The binder covers a largely helical face of a YdhG-like domain-containing protein, together with neighbouring loops and the target's C-terminal tail. Leucine, tyrosine and proline side chains give this surface a hydrophobic middle, with acidic residues along its rim.

Target sequence: MDEQIQGVFDQFPKSVKEHLLQVRTLIFSVAEEHQLGSVEETLKWGQPSYMVKTGSTVRLGFDANDPQTYCVYFHCQTTLVETFRELYGDEMEYQGNRAIVFRIDKPLAEPQLRHCLYLALNYHKLKHLPLLGA

The starting design is an antibody Fv: VH: QVQLVQSGAEVKKPGASVKVSCKAFGYTFTRQFIHWVRQAPGQGLEWVGWIFPKSGIINYAQKFQGRVTMTRDTSISTAYMELSRLRSDDTAVYYCARFLPPRLSLDIWGQGTMVTVSS VL: DIQMTQSPSSVSASVGDRVTIACRASESVVLSLNWYQQRPGKAPQLLIYAYSNLQSGVPSRFSGSGSGTDFTLTINSLQPEDFATYYCQQKQNGYVTFGGGTKLEIK

The two are predicted to dock like this:
């Protein structure tokens, strides 16, 4: 992990940091499991940002005004979050067309999140399909 | 427990239509995709398409575009596949299978429905 | 469409043998690659999902491997119940394609 990116993770509240590091692990795991190539890890708007060649950018963060949650962000002009809402409904929580919202006091919905990450990391191959080809 | 149960065997003449049913048991029908896959006698598996039962959204294999219609009735947890303008090379066992989005795989299959097209 | 070519189309083997079945895609498979077992007169059953993960209840003598265009299913120490037809299957660009199948027969 790049020193600047490590510094951003170190600035999150402890419980948020621990959960976002788990999500980071899932991003790399999904890319490896589905053989999506190298994950580019950078900062965008001060947030850890993850991209592969075939996908739309995934960002990690939280809203300081809601310290009991953490977020996985997707580009708001994609159909990603709209598709996630259709597929999973109230099994997860969403914010507009830009985020999946998780609570620090609840277990991560890992199977659902893995599928959402798979769709995001393949977005450009899937964007023309009903429900992103799901 | 979890299972898909299909309608019985059918014999059809060329030019007719057939509608196969697939009833789901033991899981929430609306939350999982149903795929249709066929297998001609002595041949391999051929994908026909899928339906998402919650919304009714479909995706068909190009070969079947214009001849296949997939529908569902969520009140009885049943998916349907209708194939029109039948010809002898449509003779096959037609399977429905549940697709699990988190695993991207077909984990539960129906028992199959034999459709025979002959004059 | 991605074409999936399986080899061999059939193989004869004895109980206890190690068998390897190959699956080749016409272009790189990036979304999913699964394996199914079909016993005579039965529906297919999921064996391996996402390249190498065993479905619940599948014995550890089965393994999947490969990447890009080349994938293998390996059966170590073949058992009588393993004589069946095996299919690889990919899902990419919203379409599903099966390999032609490999029939595993008793020698």
């Amino acid at each position: 992990m790049d020193e600047q990116i490590q510094g951003v993770f170190d600035q999150f509240p402890k419980s948020v940091k621990e959960h976002l590091l788990q999500v980071r692990t899932l991003i790399f795991s999904v890319a490896e499991e589905h053989q999506l190539g190298s994950v580019e890890e950078t900062l965008k708007w001060g947030q850890p940002s993850y991209m592969v060649k075939t996908g739309s950018t995934v960002r990690l963060g939280f809203d300081a005004n809601d310290p009991q949650t953490y977020c996985v962000y997707f580009h708001c002009q994609t159909t990603l979050v709209e598709t996630f809402r259709e597929l999973y409904g109230d099994e997860m929580e969403y914010q507009g067309n830009r985020a999946i919202v998780f609570r620090i006091d609840k277990p991560l919905a890992e199977p659902q999140l893995r599928h959402c990450l798979y769709l995001a990391l393949n977005y450009h191959k899937l964007k023309h399909l009903p429900l992103l080809g799901a | 427990q979890v299972q898909l149960v299909q309608s019985g065997a059918e014999v059809k003449k060329p030019g007719a239509s057939v509608k196969v049913s697939c009833k789901a048991f033991g899981y929430t029908f609306t939350r999982q995709f149903i795929h249709w896959v066929r297998q001609a006698p002595g041949q391999g598996l051929e994908w026909v398409g899928w339906i998402f039962p919650k919304s009714g959204i479909i995706n068909y294999a190009q070969k079947f575009q214009g001849r296949v219609t997939m529908t569902r009735d969520t009140s009885i947890s049943t998916a349907y596949m209708e194939l029109s303008r039948l010809r002898s090379d449509d003779t096959a066992v037609y399977y429905c299978a549940r697709f699990l989005p988190p695993r991207l795989s077909l984990d539960i299959w129906g028992q199959g429905t034999m459709v025979t097209v002959s004059s | 469409d991605i074409q999936m070519t399986q080899s061999p189309s059939s193989v004869s083997a004895s109980v206890g043998d190690r068998v390897t079945i190959a699956c080749r895609a016409s272009e790189s498979v990036v979304l999913s690659l699964n394996w199914y077992q079909q016993r005579p007169g039965k529906a297919p059953q999921l064996l391996i999902y996402a390249y190498s993960n065993l479905q619940s209840g599948v014995p550890s003598r089965f393994s999947g491997s490969g990447s890009g265009t080349d994938f293998t299913l390996t059966i170590n120490s073949l058992q009588p119940e393993d004589f069946a037809t095996y299919y690889c299957q990919q899902k990419q660009n919203g379409y599903v394609t099966f390999g032609g199948g490999t029939k595993l027969e008793i020698k």

Binder residues are marked heavy or light, and unmarked residues are the target's. Numbering runs sequentially along each chain, not by an antibody convention. Each trial modifies the template, meaning the best design so far. All structures and changes in binding here are predicted, not measured.

## Trial 1: light G94F

Light G94, in CDR-L3, just grazes target L129 and G133. With phenylalanine here, the computed outcome is strongly negative for binding, and the starting design remains the template. The variant cannot be placed reliably on the target, so contacts offer no explanation. The loop may need glycine's small size or backbone freedom.

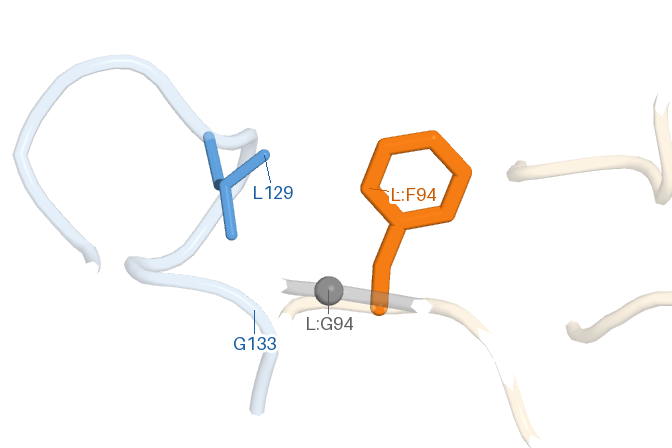
Light G94F beside target L129 and G133, with the old side chain gray, the new one orange and target residues blue. Only one of the repeated predictions is pictured each time, with dashes for its possible hydrogen bonds; the text goes by what most predictions agree on, which may be fewer bonds.

## Trial 2: light Q92Y

Light Q92, also in CDR-L3, makes no consistent contact with the target. Placing tyrosine here shifts predicted binding favorably, and the substitution joins the template. The tyrosine finds no steady partner either, although heavy F99 now meets target A134. The benefit may be indirect, perhaps through how the loops settle together.

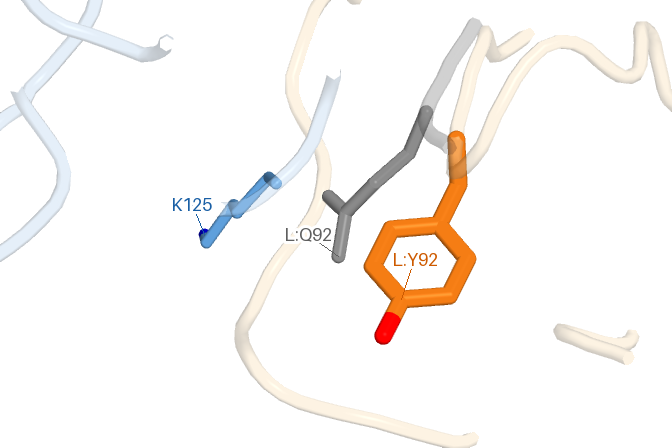
Light Q92Y, shown with target K125.

## Trial 3: heavy F52Y + heavy L104V + light N93V

Heavy F52 in CDR-H2 rests against target E86, L87 and L131, heavy L104 in CDR-H3 lies on Y118, and light N93 in CDR-L3 brushes K125 and L129. Relative to the template, the three substitutions greatly weaken the modelled association and are dropped.

Locally, each looks reasonable. Heavy Y52 adds a hydrogen bond to the E86 backbone, heavy V104 reaches H34 as well as Y118, and light V93 settles against K125 and L129. Elsewhere, however, heavy R31 loses its salt bridge to D90, and heavy W50 leaves P130 and G133. Those losses may outweigh the gains, but no single substitution can be blamed.

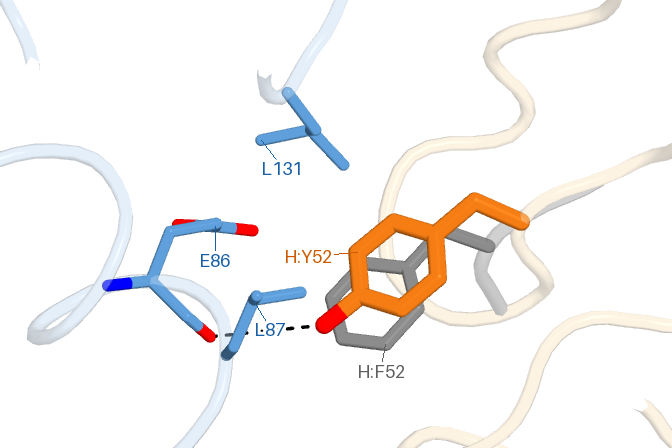
Heavy F52Y with target E86, L87 and L131.

## Trial 4: heavy P101I

Heavy P101, in CDR-H3, lies against target H115. The isoleucine variant is predicted to perform far better than the template and replaces it.

Heavy I101 sits against L87 and Y88, neighbouring heavy P102 gains Y88 and Q112, and heavy S55 forms a hydrogen bond to E86. In exchange, heavy F99 releases A134, heavy L104 leaves Y118, and light Y51 no longer rests on H34. A branched hydrocarbon probably suits the L87 and Y88 patch, and removing proline's backbone constraint may help the loop reach it.

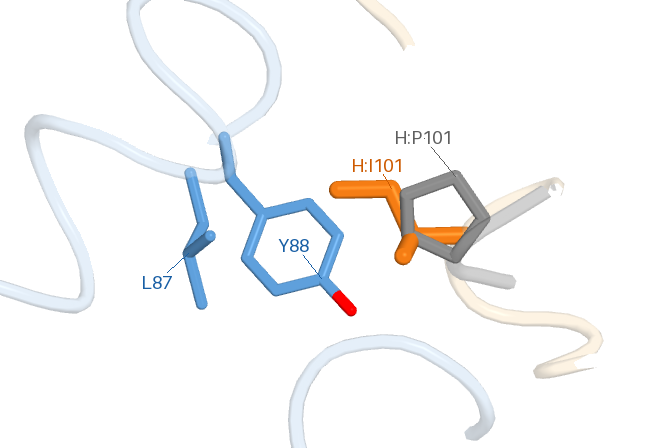
Heavy P101I with target L87 and Y88, the old binder superimposed on the new pose.

## Trial 5: light N93F

Light N93 lies just within reach of target K125, L126 and L129. Computed against the template, phenylalanine here is flat for binding and is not kept. The ring makes fuller contact, with N122, K125 and L126, but covering this partly polar edge seems to earn little.

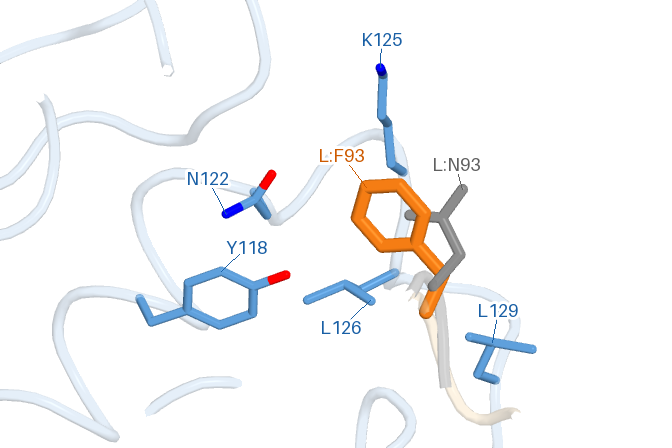
Light N93F among target Y118, N122, K125, L126 and L129.

## Trial 6: heavy L104R

Heavy L104 now leans on target H115. Arginine in its place shifts predicted binding unfavorably, so leucine stays. The arginine lies against Y118 instead, and a backbone hydrogen bond to H34 passes from light V30 to light L31. A likely cost is bringing a charge into the interface without a salt bridge to compensate.

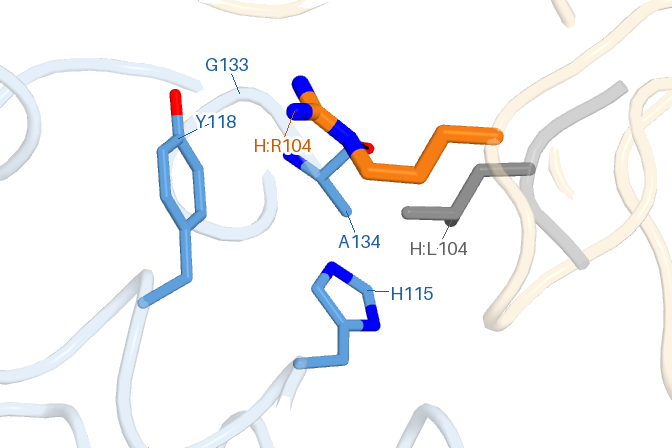
Heavy L104R with target H115, Y118, G133 and A134.

## Trial 7: light L31T

Light L31, in CDR-L1, contacts target Y118. Substituting threonine does not appreciably alter the modelled association, and the template stands. Threonine keeps that contact, adds a hydrogen bond to Y118 and bonds through its backbone to H34, while light V30 also reaches Y118. The new bonds may only repay the cost of stripping water from these polar groups.

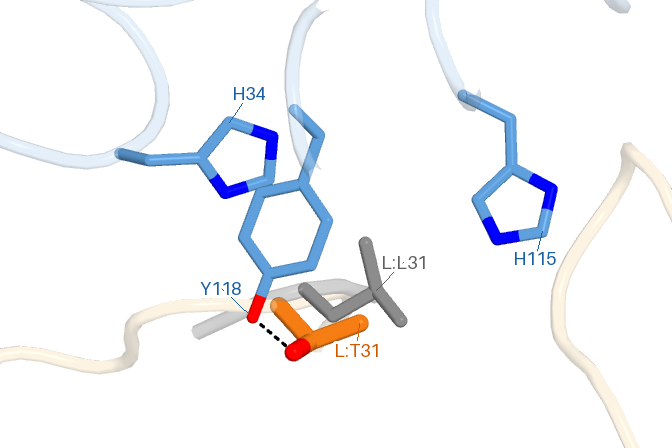
Light L31T with target H34, H115 and Y118.

## Trial 8: heavy F33L

Heavy F33, in CDR-H1, spans target L87, L131 and A134, linking a helix to the tail. The leucine variant is predicted to perform worse than the template and is set aside. Leucine retains only A134. Heavy I101 and heavy P102 both lose Y88, and the latter also loses Q112, though a few contacts form elsewhere. The ring appears both to fill this hydrophobic space and to support the position of CDR-H3.

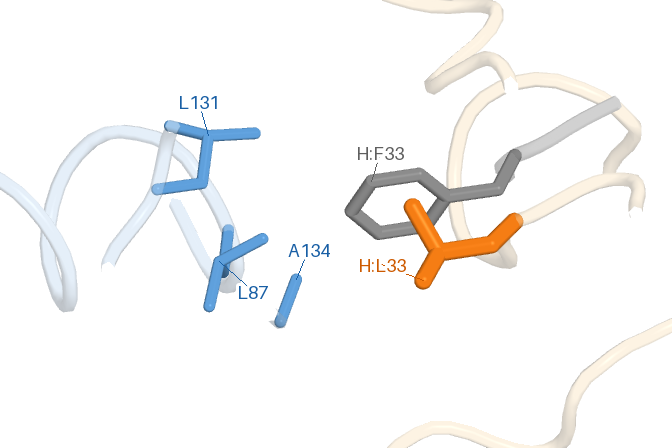
Heavy F33L with target L87, L131 and A134.

## Trial 9: heavy I58T

Heavy I58, in CDR-H2, only skims target P130. With threonine, computed engagement is comparable to that of the template, which keeps isoleucine. The new residue is just as marginal to P130, so its chemistry probably matters little to the target.

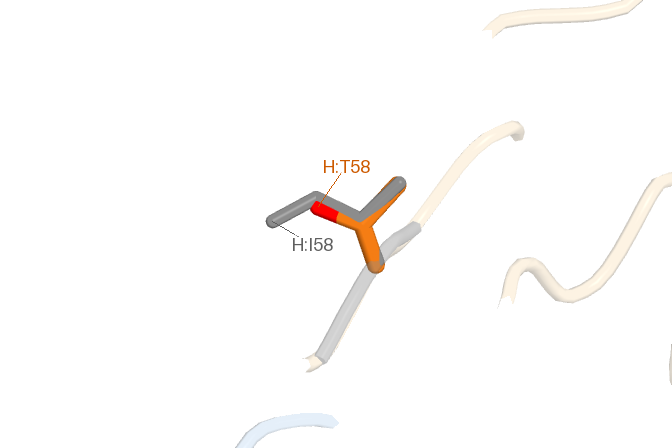
Heavy I58T, with no target residue near enough to be drawn.

## Trial 10: heavy F33V

Valine now replaces the heavy F33 ring that contacts target L87, L131 and A134. The computed result is strongly negative for binding, and phenylalanine stays. Valine scarcely reaches A134. Heavy I101 trades both L87 and Y88 for H115, and heavy W50 trades L131 for A134. Taken with leucine, this suggests that the smaller the side chain here, the more the surrounding hydrophobic cluster unravels.

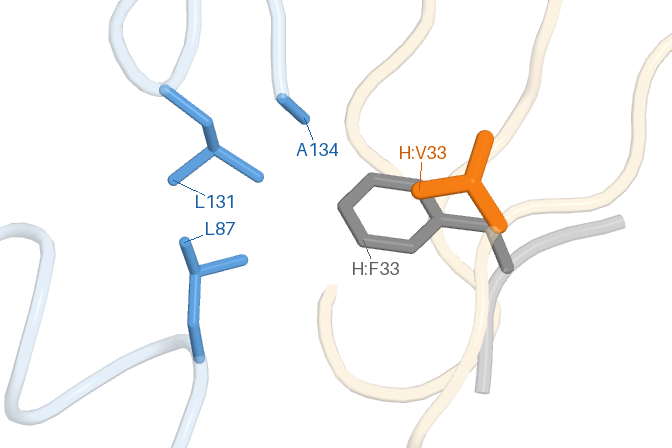
Heavy F33V with target L87, L131 and A134.

## Trial 11: heavy I57K

Heavy I57, in CDR-H2, covers target P130 and L131. Lysine leaves predicted binding where it was, and the template is unchanged. It keeps L131 and forms a salt bridge with E86, but gives up P130, while heavy K54 stops resting against E86. This looks like an even exchange of hydrophobic contact for charge pairing.

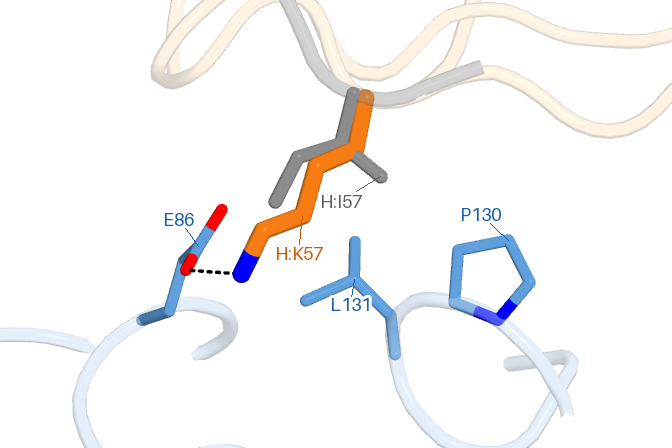
Heavy I57K with target E86, P130 and L131.

## Trial 12: heavy W50L + heavy I58L + heavy I101Y

Heavy W50, in CDR-H2, lies across target P130, L131 and G133, heavy I58 grazes P130, and heavy I101 contacts L87 and Y88. Together the substitutions sharply weaken the modelled association, and none is kept. No dependable bound arrangement emerges. Losing the broad indole or crowding the hydrophobic patch with tyrosine could each be costly, but this trial cannot separate the three effects.

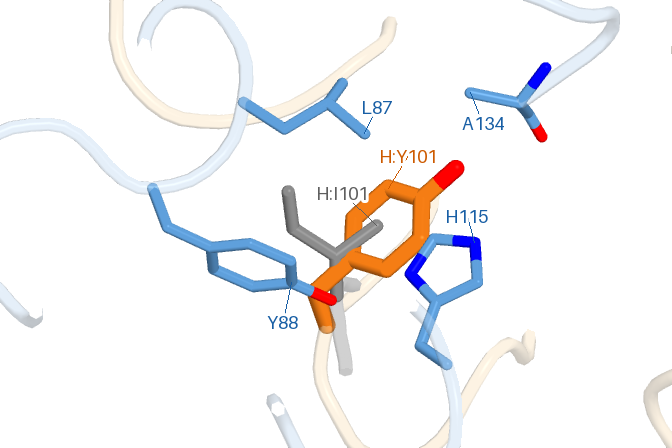
Heavy I101Y with target L87, Y88, H115 and A134, the variant superimposed on the template's pose.

## Trial 13: heavy F52I + light V30W + light Y95W

Heavy F52 contacts target E86, L87 and L131. Light V30, in CDR-L1, hydrogen-bonds through its backbone to H34, and light Y95, in CDR-L3, brushes L129. This variant is expected to perform far worse than the template and is discarded. Its placement is too uncertain to read contacts from. Removing a central ring while adding two bulky ones may spoil the fit, though the individual contributions are unknown.

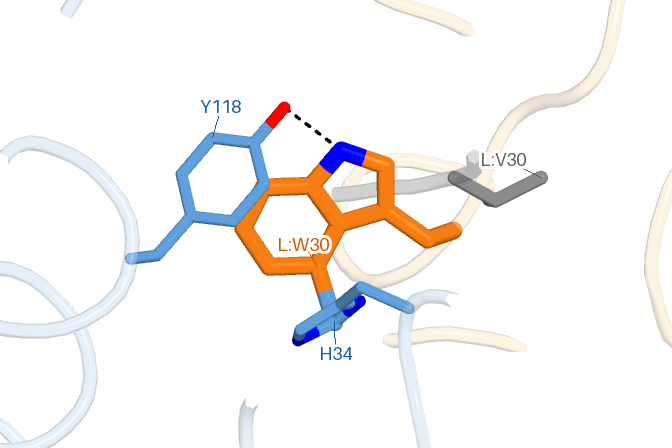
Light V30W with target H34 and Y118.

## Trial 14: heavy I57K + heavy I58T + light V30G

Heavy I57 sits on target P130 and L131, heavy I58 skims P130, and light V30 makes its backbone hydrogen bond to H34. Predicted engagement improves with the combination, and all three substitutions enter the template.

Heavy K57 again pairs with E86 and contacts L131, heavy T58 stays peripheral, and light G30 only grazes E33 and H34. Light L31 moves from Y118 to E33, while light Y92 comes to rest on Y118. Both heavy substitutions are neutral alone, which points to the glycine or to cooperation among the three. Glycine may let CDR-L1 rearrange, but it has not been tested by itself.

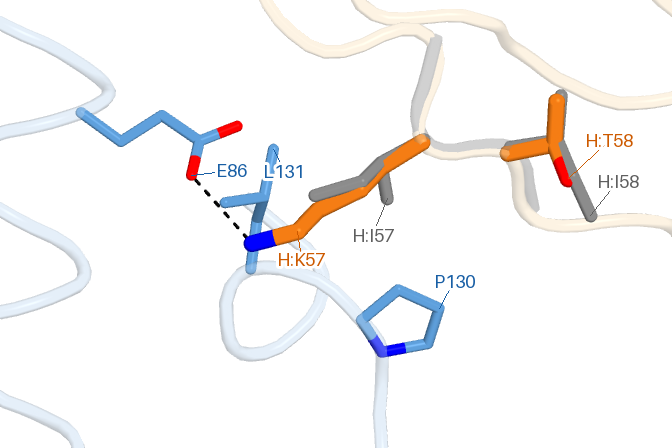
Heavy I57K + heavy I58T with target E86, P130 and L131.

## Trial 15: light N93D

In this template, light N93 rests against target K125. Aspartate is computed to be flat for binding, so asparagine stays. It forms no salt bridge with K125 and makes only glancing contact with Y118, L126 and L129. As with phenylalanine, the position seems to contribute little.

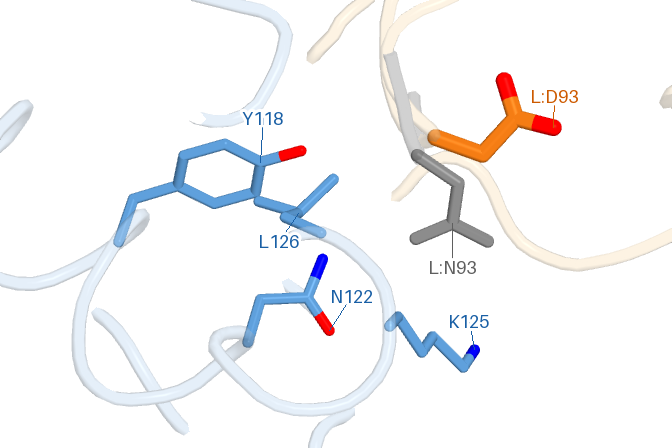
Light N93D with target Y118, N122, K125 and L126.

## What this target wants

The best design carries heavy I57K + heavy I58T + heavy P101I + light V30G + light Q92Y. It is predicted to bind far better than the starting design, and its interface is modelled with confidence.

Final sequence: VH: QVQLVQSGAEVKKPGASVKVSCKAFGYTFTRQFIHWVRQAPGQGLEWVGWIFPKSGKTNYAQKFQGRVTMTRDTSISTAYMELSRLRSDDTAVYYCARFLIPRLSLDIWGQGTMVTVSS VL: DIQMTQSPSSVSASVGDRVTIACRASESVGLSLNWYQQRPGKAPQLLIYAYSNLQSGVPSRFSGSGSGTDFTLTINSLQPEDFATYYCQQKYNGYVTFGGGTKLEIK

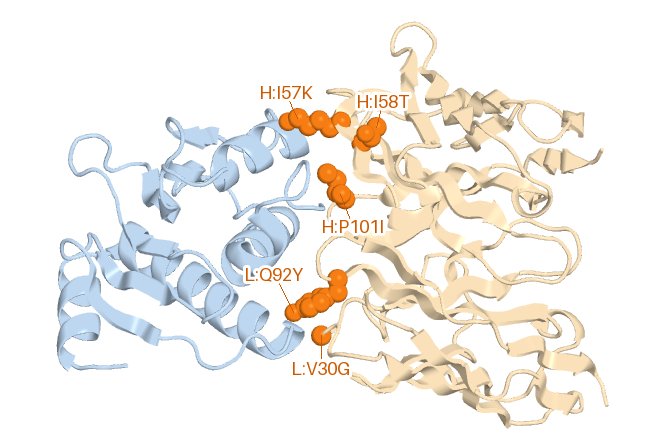
The whole final complex, with the target pale blue, the binder pale orange and side chains that differ from the start as orange spheres.

The predictions favor a hydrophobic core over target L87, Y88 and the tail from P130 to A134. The clearest evidence is for phenylalanine at heavy 33 and isoleucine at heavy 101. Heavy W50 and heavy F52 complete this core with aromatic rings, although both are only ever replaced in combinations.

Around the core, the favored design meets acidic residues with basic or polar ones: heavy R31 pairs with D90 and E91, while heavy K54, S55 and K57 engage E86. Near target H34 and Y118, the predictions favor tyrosine at light 92 and, alongside heavy K57 and T58, glycine at light 30.

They argue against smaller aliphatic side chains at heavy 33, arginine at heavy 104 and a bulky ring at light 94. Heavy 58, light 31 and light 93 tolerate the single substitutions tried, but extra contacts at the two light positions bring no predicted gain. Preserving the core appears to matter more than adding contacts at its edge.